Changing a minibinder against MraZ

The target was the transcriptional regulator MraZ from Acidithiobacillus ferrooxidans.

Target sequence: MFRGTHRHSLDSKGRMNVPARFRDWLNAHCDGQLVVTIDAQSQKGERCLVAYPLPTWEKVERRIAELPSNNPAARQFQRLFVGQSEELRLDAQARILLSPNLRKFAELDKELVLVGQIDKFEIWDAARWDACQETWLSGADGFACLGDLVL

Starting binder sequence: SEAEMNAFLNEAQAELERMREEYMAEAKRKGMSPEEAQQLWENEMLAIFLRKLSAFEAEQRRKQ

This is the structural model for those sequences.
């Protein structure tokens, strides 16, 4: 349900709006509730955040909970999962507050790009997004980026 | 299967531990405090694990 590329701003306190279609969907389906995490892309220096509507995140939660609990690695990932996610809600002006840690991870400045990923969306620093697009369109690394879109 | 999931988990854990060592060494060279470096690593580790898990699950579906 989240489609397209949308440009927004981040205020000095770390608040951002979402596109009206994203807001409408979030409010209609999950009372404006979402979870934001960091997403480390396969390419170096490409960092963004991922916003999951709460129902989508609950699917991730179930997958994590179903890991074999007698496996020490599974317990480590489950513990990390609980400790690192940020549960957020749109406010009355359809904004969310991104924590300093999330903003630092994605190197966010004043301008953002939100990229719909159907059942979730990504949040990028606009300058970084534009630089990645130029690389993707100009050739040498673009083929590797398209590999993430295949299938 | 549970056997394939356990193998994936053990391999992912081992790989992420190697990556952590490189990450912490780089963070120290940049003058980052150990506490800040650990917090940033834990967030990145979670993101990497979730991507690996999604890829593993997609591979399992393809084998069916």
């Amino acid at each position: 349900m989240f489609r397209g590329t949308h440009r927004h701003s981040l205020d000095s306190k770390g608040r951002m709006n979402v596109p009206a279609r994203f807001r409408d969907w979030l409010n209609a389906h999950c009372d404006g509730q979402l979870v934001v995490t960091i997403d480390a892309q396969s390419q170096k220096g490409e960092r963004c955040l991922v916003a999951y509507p709460l129902p989508t995140w609950e699917k991730v939660e179930r997958r994590i909970a179903e890991l074999p609990s007698n496996n020490p690695a599974a317990r480590q990932f489950q513990r990390l999962f609980v400790g690192q996610s940020e549960e957020l809600r749109l406010d009355a002006q359809a904004r969310i507050l991104l924590s300093p840690n999330l903003r630092k991870f994605a190197e966010l400045d004043k301008e953002l790009v939100l990229v719909g990923q159907i059942d979730k969306f990504e949040i990028w620093d606009a300058a970084r997004w534009d630089a990645c697009q130029e690389t993707w369109l100009s050739g040498a690394d673009g083929f590797a980026c398209l590999g993430d879109l295949v299938l | 299967s549970e056997a394939e999931m356990n193998a994936f988990l053990n391999e992912a854990q081992a790989e992420l531990e190697r990556m952590r060592e490189e990450y912490m060494a780089e963070a120290k060279r940049k003058g980052m405090s150990p506490e800040e470096a650990q917090q940033l690593w834990e967030n990145e580790m979670l993101a990497i694990f979730l991507r690996k898990l999604s890829a593993f699950e997609a591979e399992q579906r393809r084998k069916q």

Every structure here was predicted, and every binding outcome was computed from those structures rather than measured.

The first variant made p.Gln13Met and p.Met45Ala in the starting binder, our initial template. Gln13 had touched target Ala73 and hydrogen-bonded to Gln76, while Met45 had rested on target Gln76, Phe77 and Leu80. Here the changes kept predicted binding about steady, and the template stayed. Met13 lost the hydrogen bond but reached target Phe77, perhaps offsetting Ala45, which only grazed target Leu80.

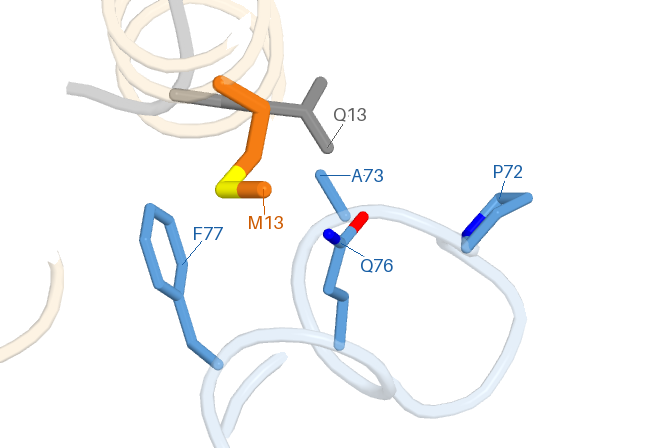
Binder p.Gln13Met, with the old side chain gray, the new one orange, and target Ala73, Gln76 and Phe77 blue. The close-ups each come from a single predicted structure, whose polar contacts are dashed; a bond that most other predictions lack is treated as absent in the text.

Next, p.Asn10Thr replaced a first-helix asparagine that had hydrogen-bonded to target Asn71. From what the model said, it likely diminished binding. Thr10 found no stable partner, probably because its shorter side chain could not reach as far as the amide had.

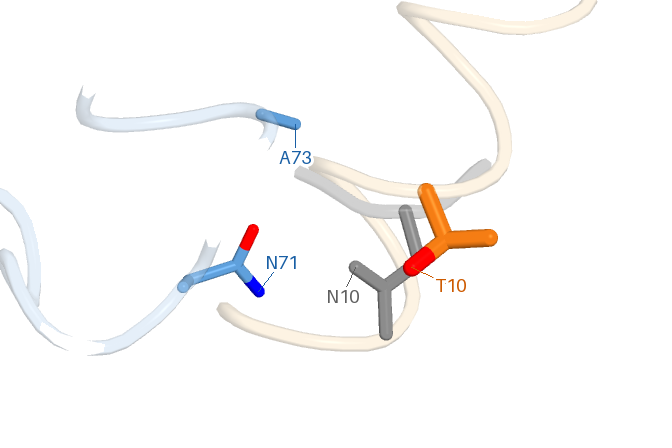
Binder p.Asn10Thr beside target Asn71 and Ala73.

On the second helix, p.Glu42Thr and p.Ala47Phe altered residues that had touched target Leu80 and Ile38, respectively. With these changes, the binder was predicted to hold the target slightly less firmly. Thr42 still met target Leu80, while Phe47 lay against target Ser42 and Phe105. Binder Leu9 and Leu16 left target Phe77, suggesting that the binder had shifted.

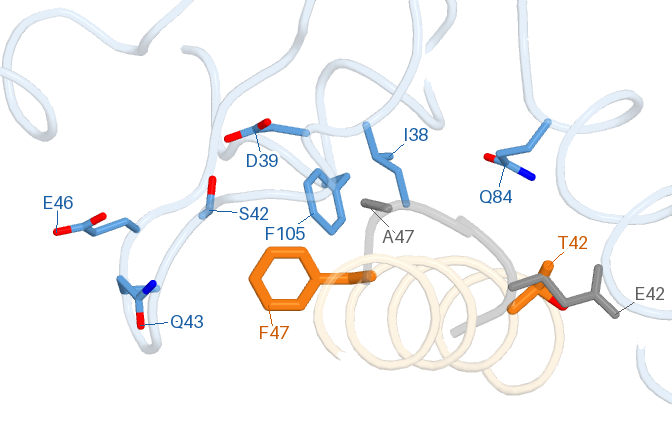
Binder p.Ala47Phe and p.Glu42Thr near target Ile38, Ser42, Gln84 and Phe105.

Then came p.Gln39His, p.Glu42Met and p.Leu46Trp. Gln39 had grazed target Gln84 and Asn101, Glu42 had touched target Leu80, and Leu46 had sat against target Leu80, Phe81 and Gln84. As a result of the changes, predicted affinity was probably reduced. Trp46 reached target Ile64 and hydrogen-bonded to the target backbone, but His39 had no lasting contact and binder Phe49 left target Leu67. Those losses may have outweighed the gains.

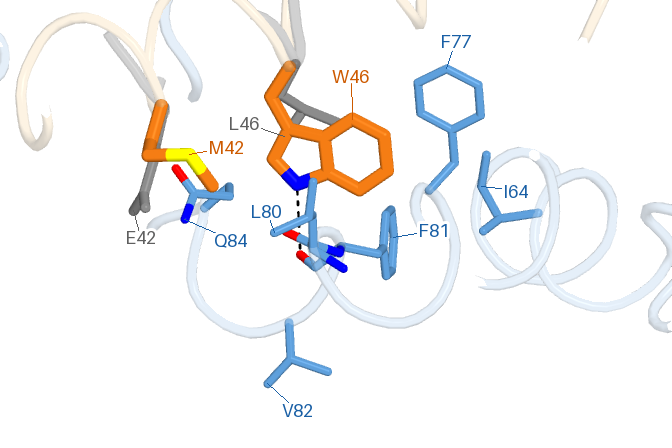
Binder p.Leu46Trp and p.Glu42Met near target Ile64, Leu80, Phe81 and Gln84.

Another variant combined p.Asn10Ser, p.Leu16Trp and p.Leu40Val. The old residues had, respectively, bonded to target Asn71, leaned on Phe77 and brushed Phe105. Here the changes lowered predicted binding. Trp16 covered target Gln76 and Phe77, and Val40 skimmed target Lys104, but Ser10 lost the hydrogen bond. That loss was a plausible cause, given the threonine result.

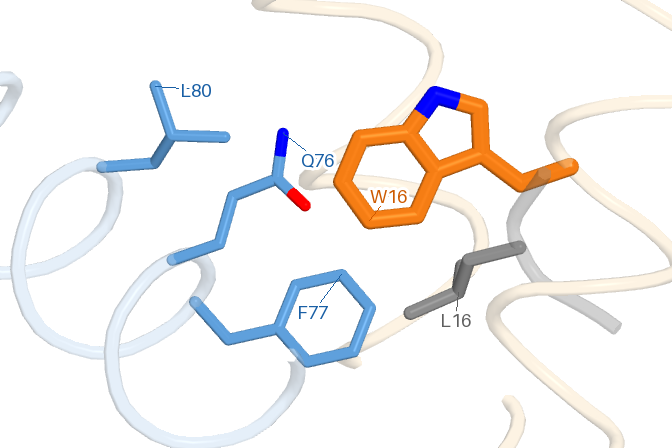
Binder p.Leu16Trp beside target Gln76, Phe77 and Leu80.

The single change p.Met45His replaced the methionine lying across target Gln76, Phe77 and Leu80. According to the model, it likely had little effect on binding, and it was not kept. His45 retained target Gln76 and Leu80 but not Phe77, so methionine seemed dispensable here.

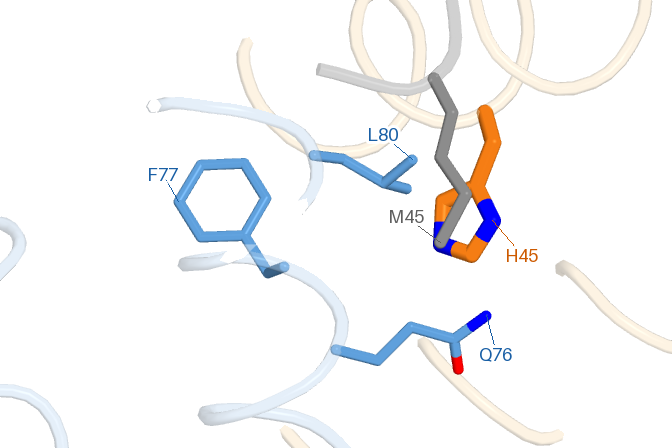
Binder p.Met45His beside target Gln76, Phe77 and Leu80.

Next came p.Leu16Phe, p.Ala47Tyr and p.Phe49Tyr. Leu16 had touched target Phe77, Ala47 target Ile38, and Phe49 target Leu67 and Phe77. With these changes, the modelled binder held the target less firmly. It could not be placed reliably, so no contacts explained the result, although crowding by larger side chains was conceivable.

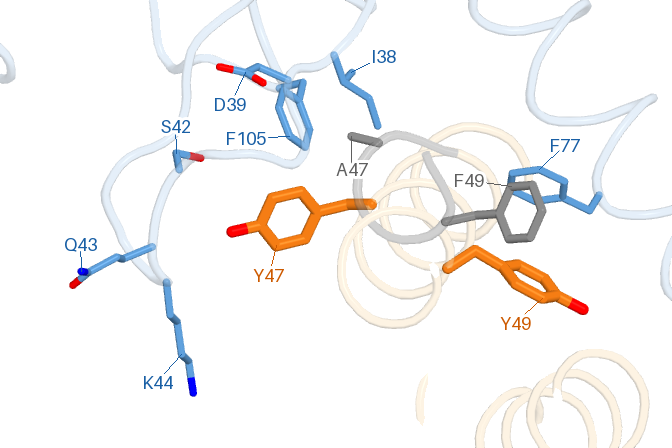
Binder p.Ala47Tyr and p.Phe49Tyr with target Ile38, Ser42, Phe77 and Phe105.

The pair p.Met45Ile and p.Glu57Lys altered the methionine on target Gln76, Phe77 and Leu80, and a glutamate salt-bridged to target Arg63. As a result, some predicted affinity was lost. Ile45 kept only target Leu80, and Lys57 had no steady partner. Since position 45 had tolerated other residues, putting a positive charge near the arginine was the likelier cause.

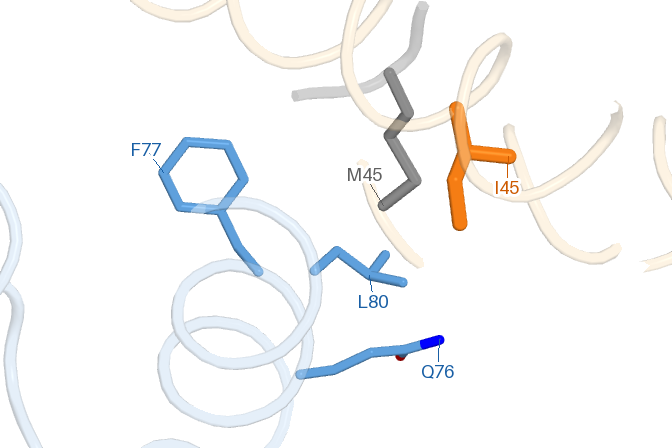
Binder p.Met45Ile beside target Gln76, Phe77 and Leu80.

Then p.Glu2Asp, p.Asn10Gln and p.Gln39Arg arrived together. Asn10 had bonded to target Asn71, while Glu2 had brushed target Pro68 and Asn70, and Gln39 target Gln84 and Asn101. Here the changes lowered computed binding. The binder's placement was too uncertain to read contacts, though losing Asn10 may again have mattered.

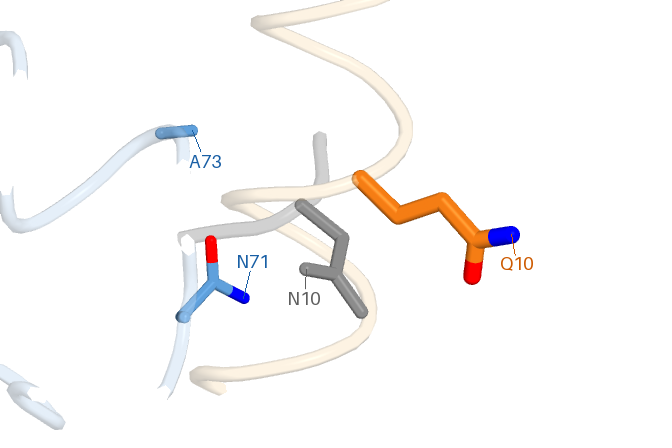
Binder p.Asn10Gln with target Asn71 and Ala73.

One helical turn from binder Asn10, p.Asn6Thr replaced another asparagine hydrogen-bonded to target Asn71. The model indicated that it likely diminished binding. Thr6 made no lasting contact, and binder Leu9 and Leu16 slipped off target Phe77. The amide had apparently helped to position the first helix.

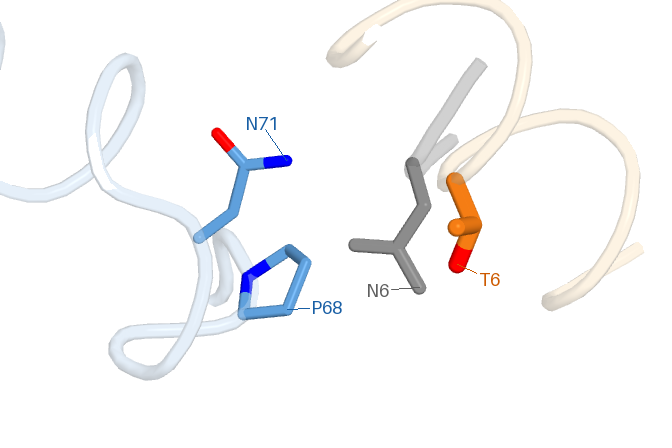
Binder p.Asn6Thr beside target Pro68 and Asn71.

Further along that helix, p.Ala12Leu replaced an alanine that had scarcely reached target Phe77. With this change, the binder was predicted to hold the target more firmly, and the variant became the template. Leu12 settled against the ring, while binder Glu2 and Leu9 gained target Pro68 and Ala74, respectively. The longer nonpolar side chain probably buried surface that alanine had left exposed.

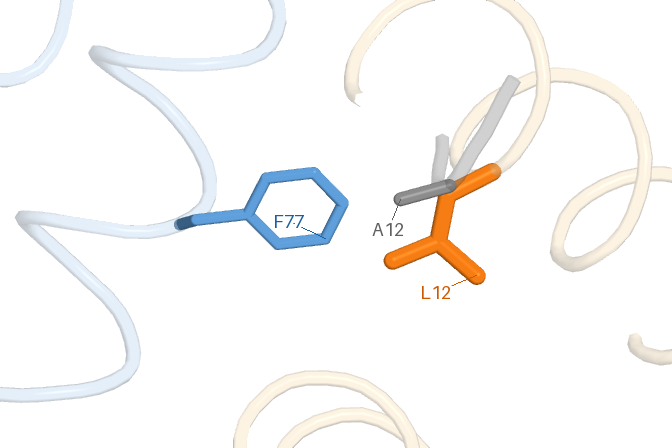
Binder p.Ala12Leu beside target Phe77.

On this template came p.Asn43Phe and p.Leu46Tyr. Asn43 had hydrogen-bonded to target Asn101 and touched Phe105, and Leu46 had sat among target Ile38, Leu80, Phe81 and Gln84. As a result of the pair, predicted affinity fell. Tyr46 kept those neighbours, and Phe43 spread over target Ile38, Gln84, Asn101, Leu102 and Phe105. However, binder Leu9, Leu12 and Leu16 all left target Phe77, so accommodating the rings may have displaced the first helix.

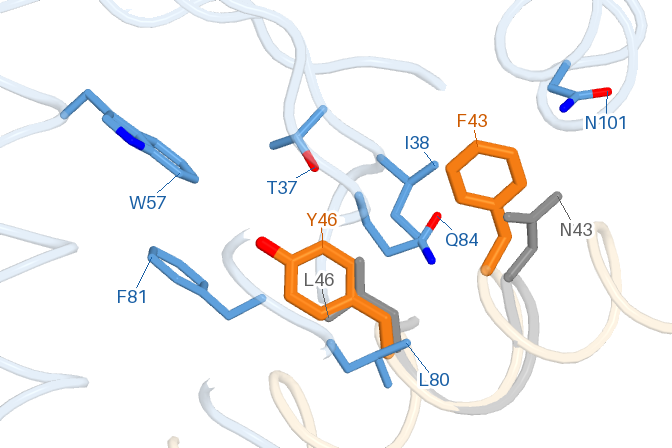
Binder p.Leu46Tyr and p.Asn43Phe near target Ile38, Leu80, Phe81, Gln84 and Asn101.

The change p.Leu53Tyr replaced a second-helix leucine in faint contact with target Arg63 and Ile64. Here the change lowered predicted binding sharply. Tyr53 met target Leu67, while binder Glu2 and Asn6 lost target Pro68. The bulky ring possibly pushed the start of the first helix away from that target loop.

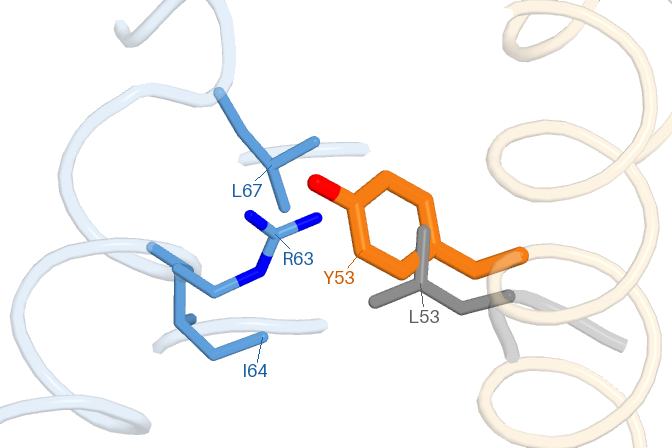
Binder p.Leu53Tyr beside target Arg63, Ile64 and Leu67.

Next were p.Leu16Val, p.Asn43His and p.Glu57Gln. Leu16 had touched target Phe77, Asn43 had engaged target Asn101 and Phe105, and Glu57 had paired with target Arg63. From what the model said, the changes likely diminished binding. His43 hydrogen-bonded to target Gln84, but Val16 lost contact and Gln57 merely brushed the arginine. Shorter reach and the missing charge could both have contributed.

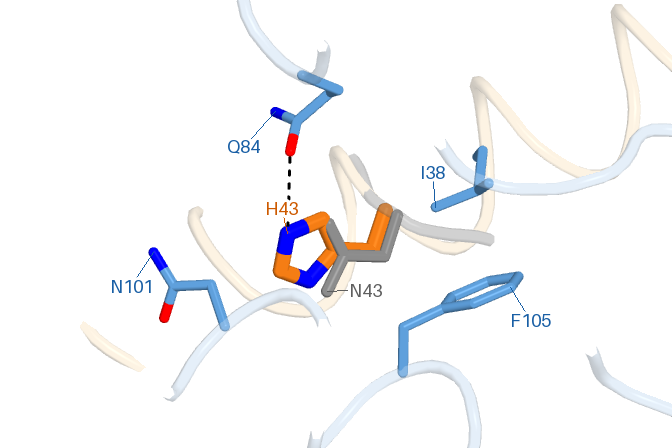
Binder p.Asn43His near target Ile38, Gln84, Asn101 and Phe105.

Then came p.Gln13Ile and p.Ala47Val. Gln13 had touched target Ala73 and bonded to Gln76, while Ala47 had grazed target Ile38, Ala40 and Phe105. With the pair, the modelled binder held the target less firmly. Ile13 met target Ala73 and Phe77, and Val47 met target Phe105, but binder Leu9 and Leu12 lost target Phe77. Side chains that branch near the backbone may have fitted these helical sites poorly.

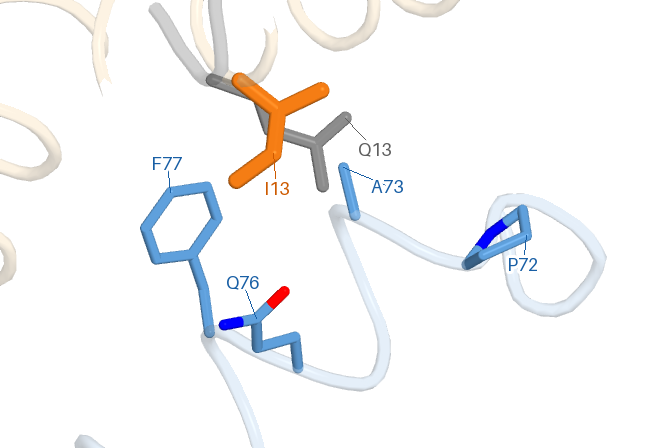
Binder p.Gln13Ile beside target Ala73, Gln76 and Phe77.

The changes p.Asn10Gln, p.Gln13Phe and p.Asn43Leu replaced residues hydrogen-bonded to target Asn71, Gln76 and Asn101, respectively. As a result, some computed affinity was lost. Gln10 found no stable partner, Phe13 lay on target Ala73 and Gln76, and Leu43 touched target Gln84, Asn101, Leu102 and Phe105. The added packing apparently did not repay the missing hydrogen bonds.

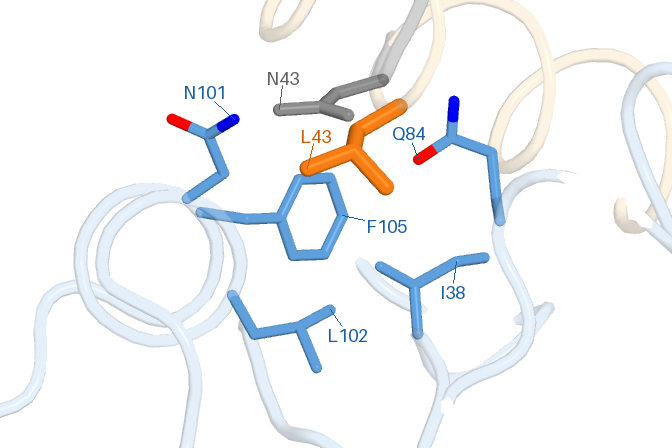
Binder p.Asn43Leu near target Gln84, Asn101, Leu102 and Phe105.

Another variant joined p.Leu40Met to p.Asn43Phe and p.Leu46Tyr. Leu40 had touched target Lys104, Asn43 target Asn101 and Phe105, and Leu46 the target patch around Leu80 and Phe81. Here the changes raised predicted binding, and all three entered the template. The rings found much the same partners as before, but Tyr46 also hydrogen-bonded to target Thr37, and the first helix stayed on target Phe77. Only Met40 distinguished this variant from the earlier pair. Its flexibility may have let the rings settle, though its own contact, still target Lys104, did not explain the difference.

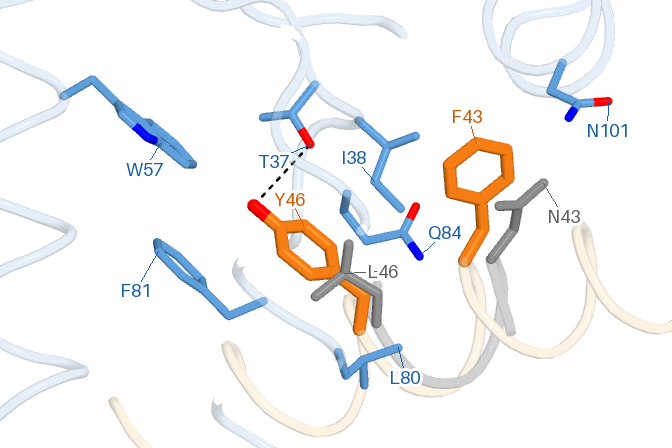
Binder p.Leu46Tyr and p.Asn43Phe near target Thr37, Ile38, Phe81, Gln84 and Asn101.

Next came p.Gln13Ala and p.Ser54Asn. Gln13 had touched target Ala73 and Phe77 and bonded to Gln76, while Ser54 had hardly reached target Arg63. According to the model, the pair likely enhanced binding slightly, and it joined the template. Ala13 still touched target Phe77, and Asn54 hydrogen-bonded to target Arg63, although binder Tyr46 lost its bond to target Thr37. Asparagine's extra reach may have helped, but neither change was tried alone.

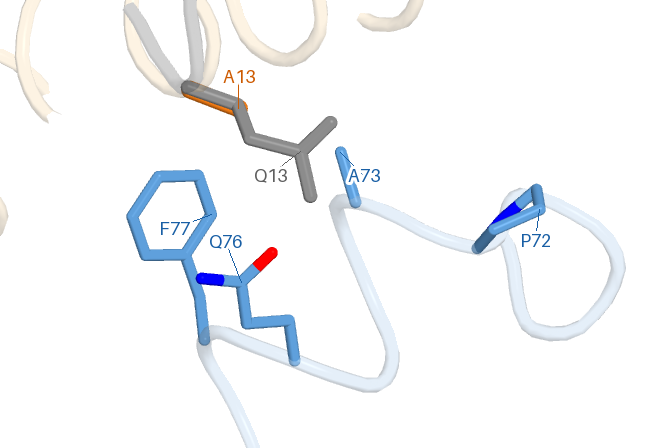
Binder p.Gln13Ala beside target Ala73, Gln76 and Phe77.

The pair p.Gln39Glu and p.Tyr46Leu altered a glutamine resting on target Asn101 and the tyrosine among target Thr37, Ile38, Leu80, Phe81 and Gln84. With these changes, the binder was expected to hold the target less firmly. Glu39 hydrogen-bonded to target Asn101, but Leu46 fell short of target Thr37. Tyrosine probably filled this site better in this template, though the new charge could also have mattered.

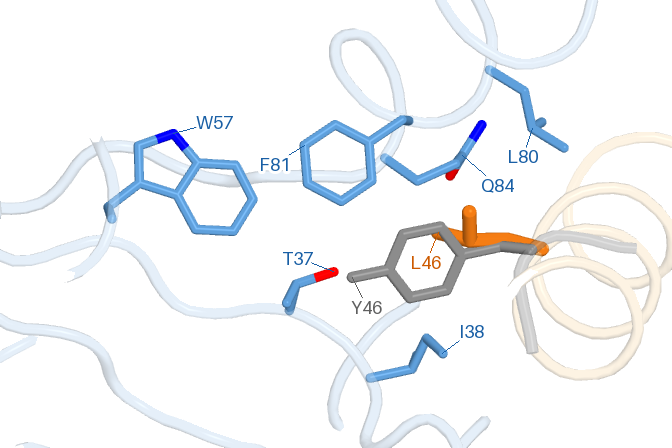
Binder p.Tyr46Leu near target Thr37, Ile38, Leu80, Phe81 and Gln84.

The best design therefore carried p.Ala12Leu, p.Gln13Ala, p.Leu40Met, p.Asn43Phe, p.Leu46Tyr and p.Ser54Asn. Its predicted binding was far better than the starting binder's, and its interface was modelled with moderate confidence.

Final binder sequence: SEAEMNAFLNELAAELERMREEYMAEAKRKGMSPEEAQQMWEFEMYAIFLRKLNAFEAEQRRKQ

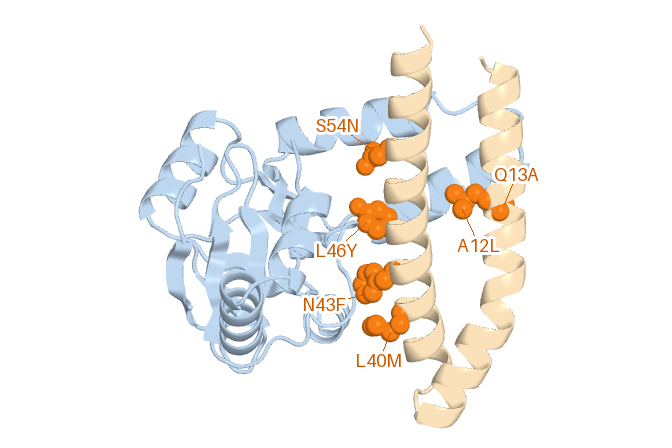
The final complex, with the target pale blue, the binder pale orange, and side chains that differ from the start as orange spheres.

So what did this target want? On the binder's first helix, the predictions favored asparagines at 6 and 10 for hydrogen bonding to target Asn71, and leucines at 9, 12 and 16 around target Phe77, with alanine sufficient at 13. On the second helix, they favored Phe43 and Tyr46 against the largely nonpolar surface around target Ile38, Phe81 and Phe105, but only alongside binder Met40. They also favored an acid at 57, and perhaps an amide at 54, facing target Arg63, while position 45 was more tolerant.

The predictions argued against replacing Asn6 or Asn10 and against tyrosine at 53. Variants that enlarged Ala47 or removed the negative charge at 57 also fared worse, though always with other changes present. Above all, the predictions favored adding bulk only where both binder helices stayed seated on the target.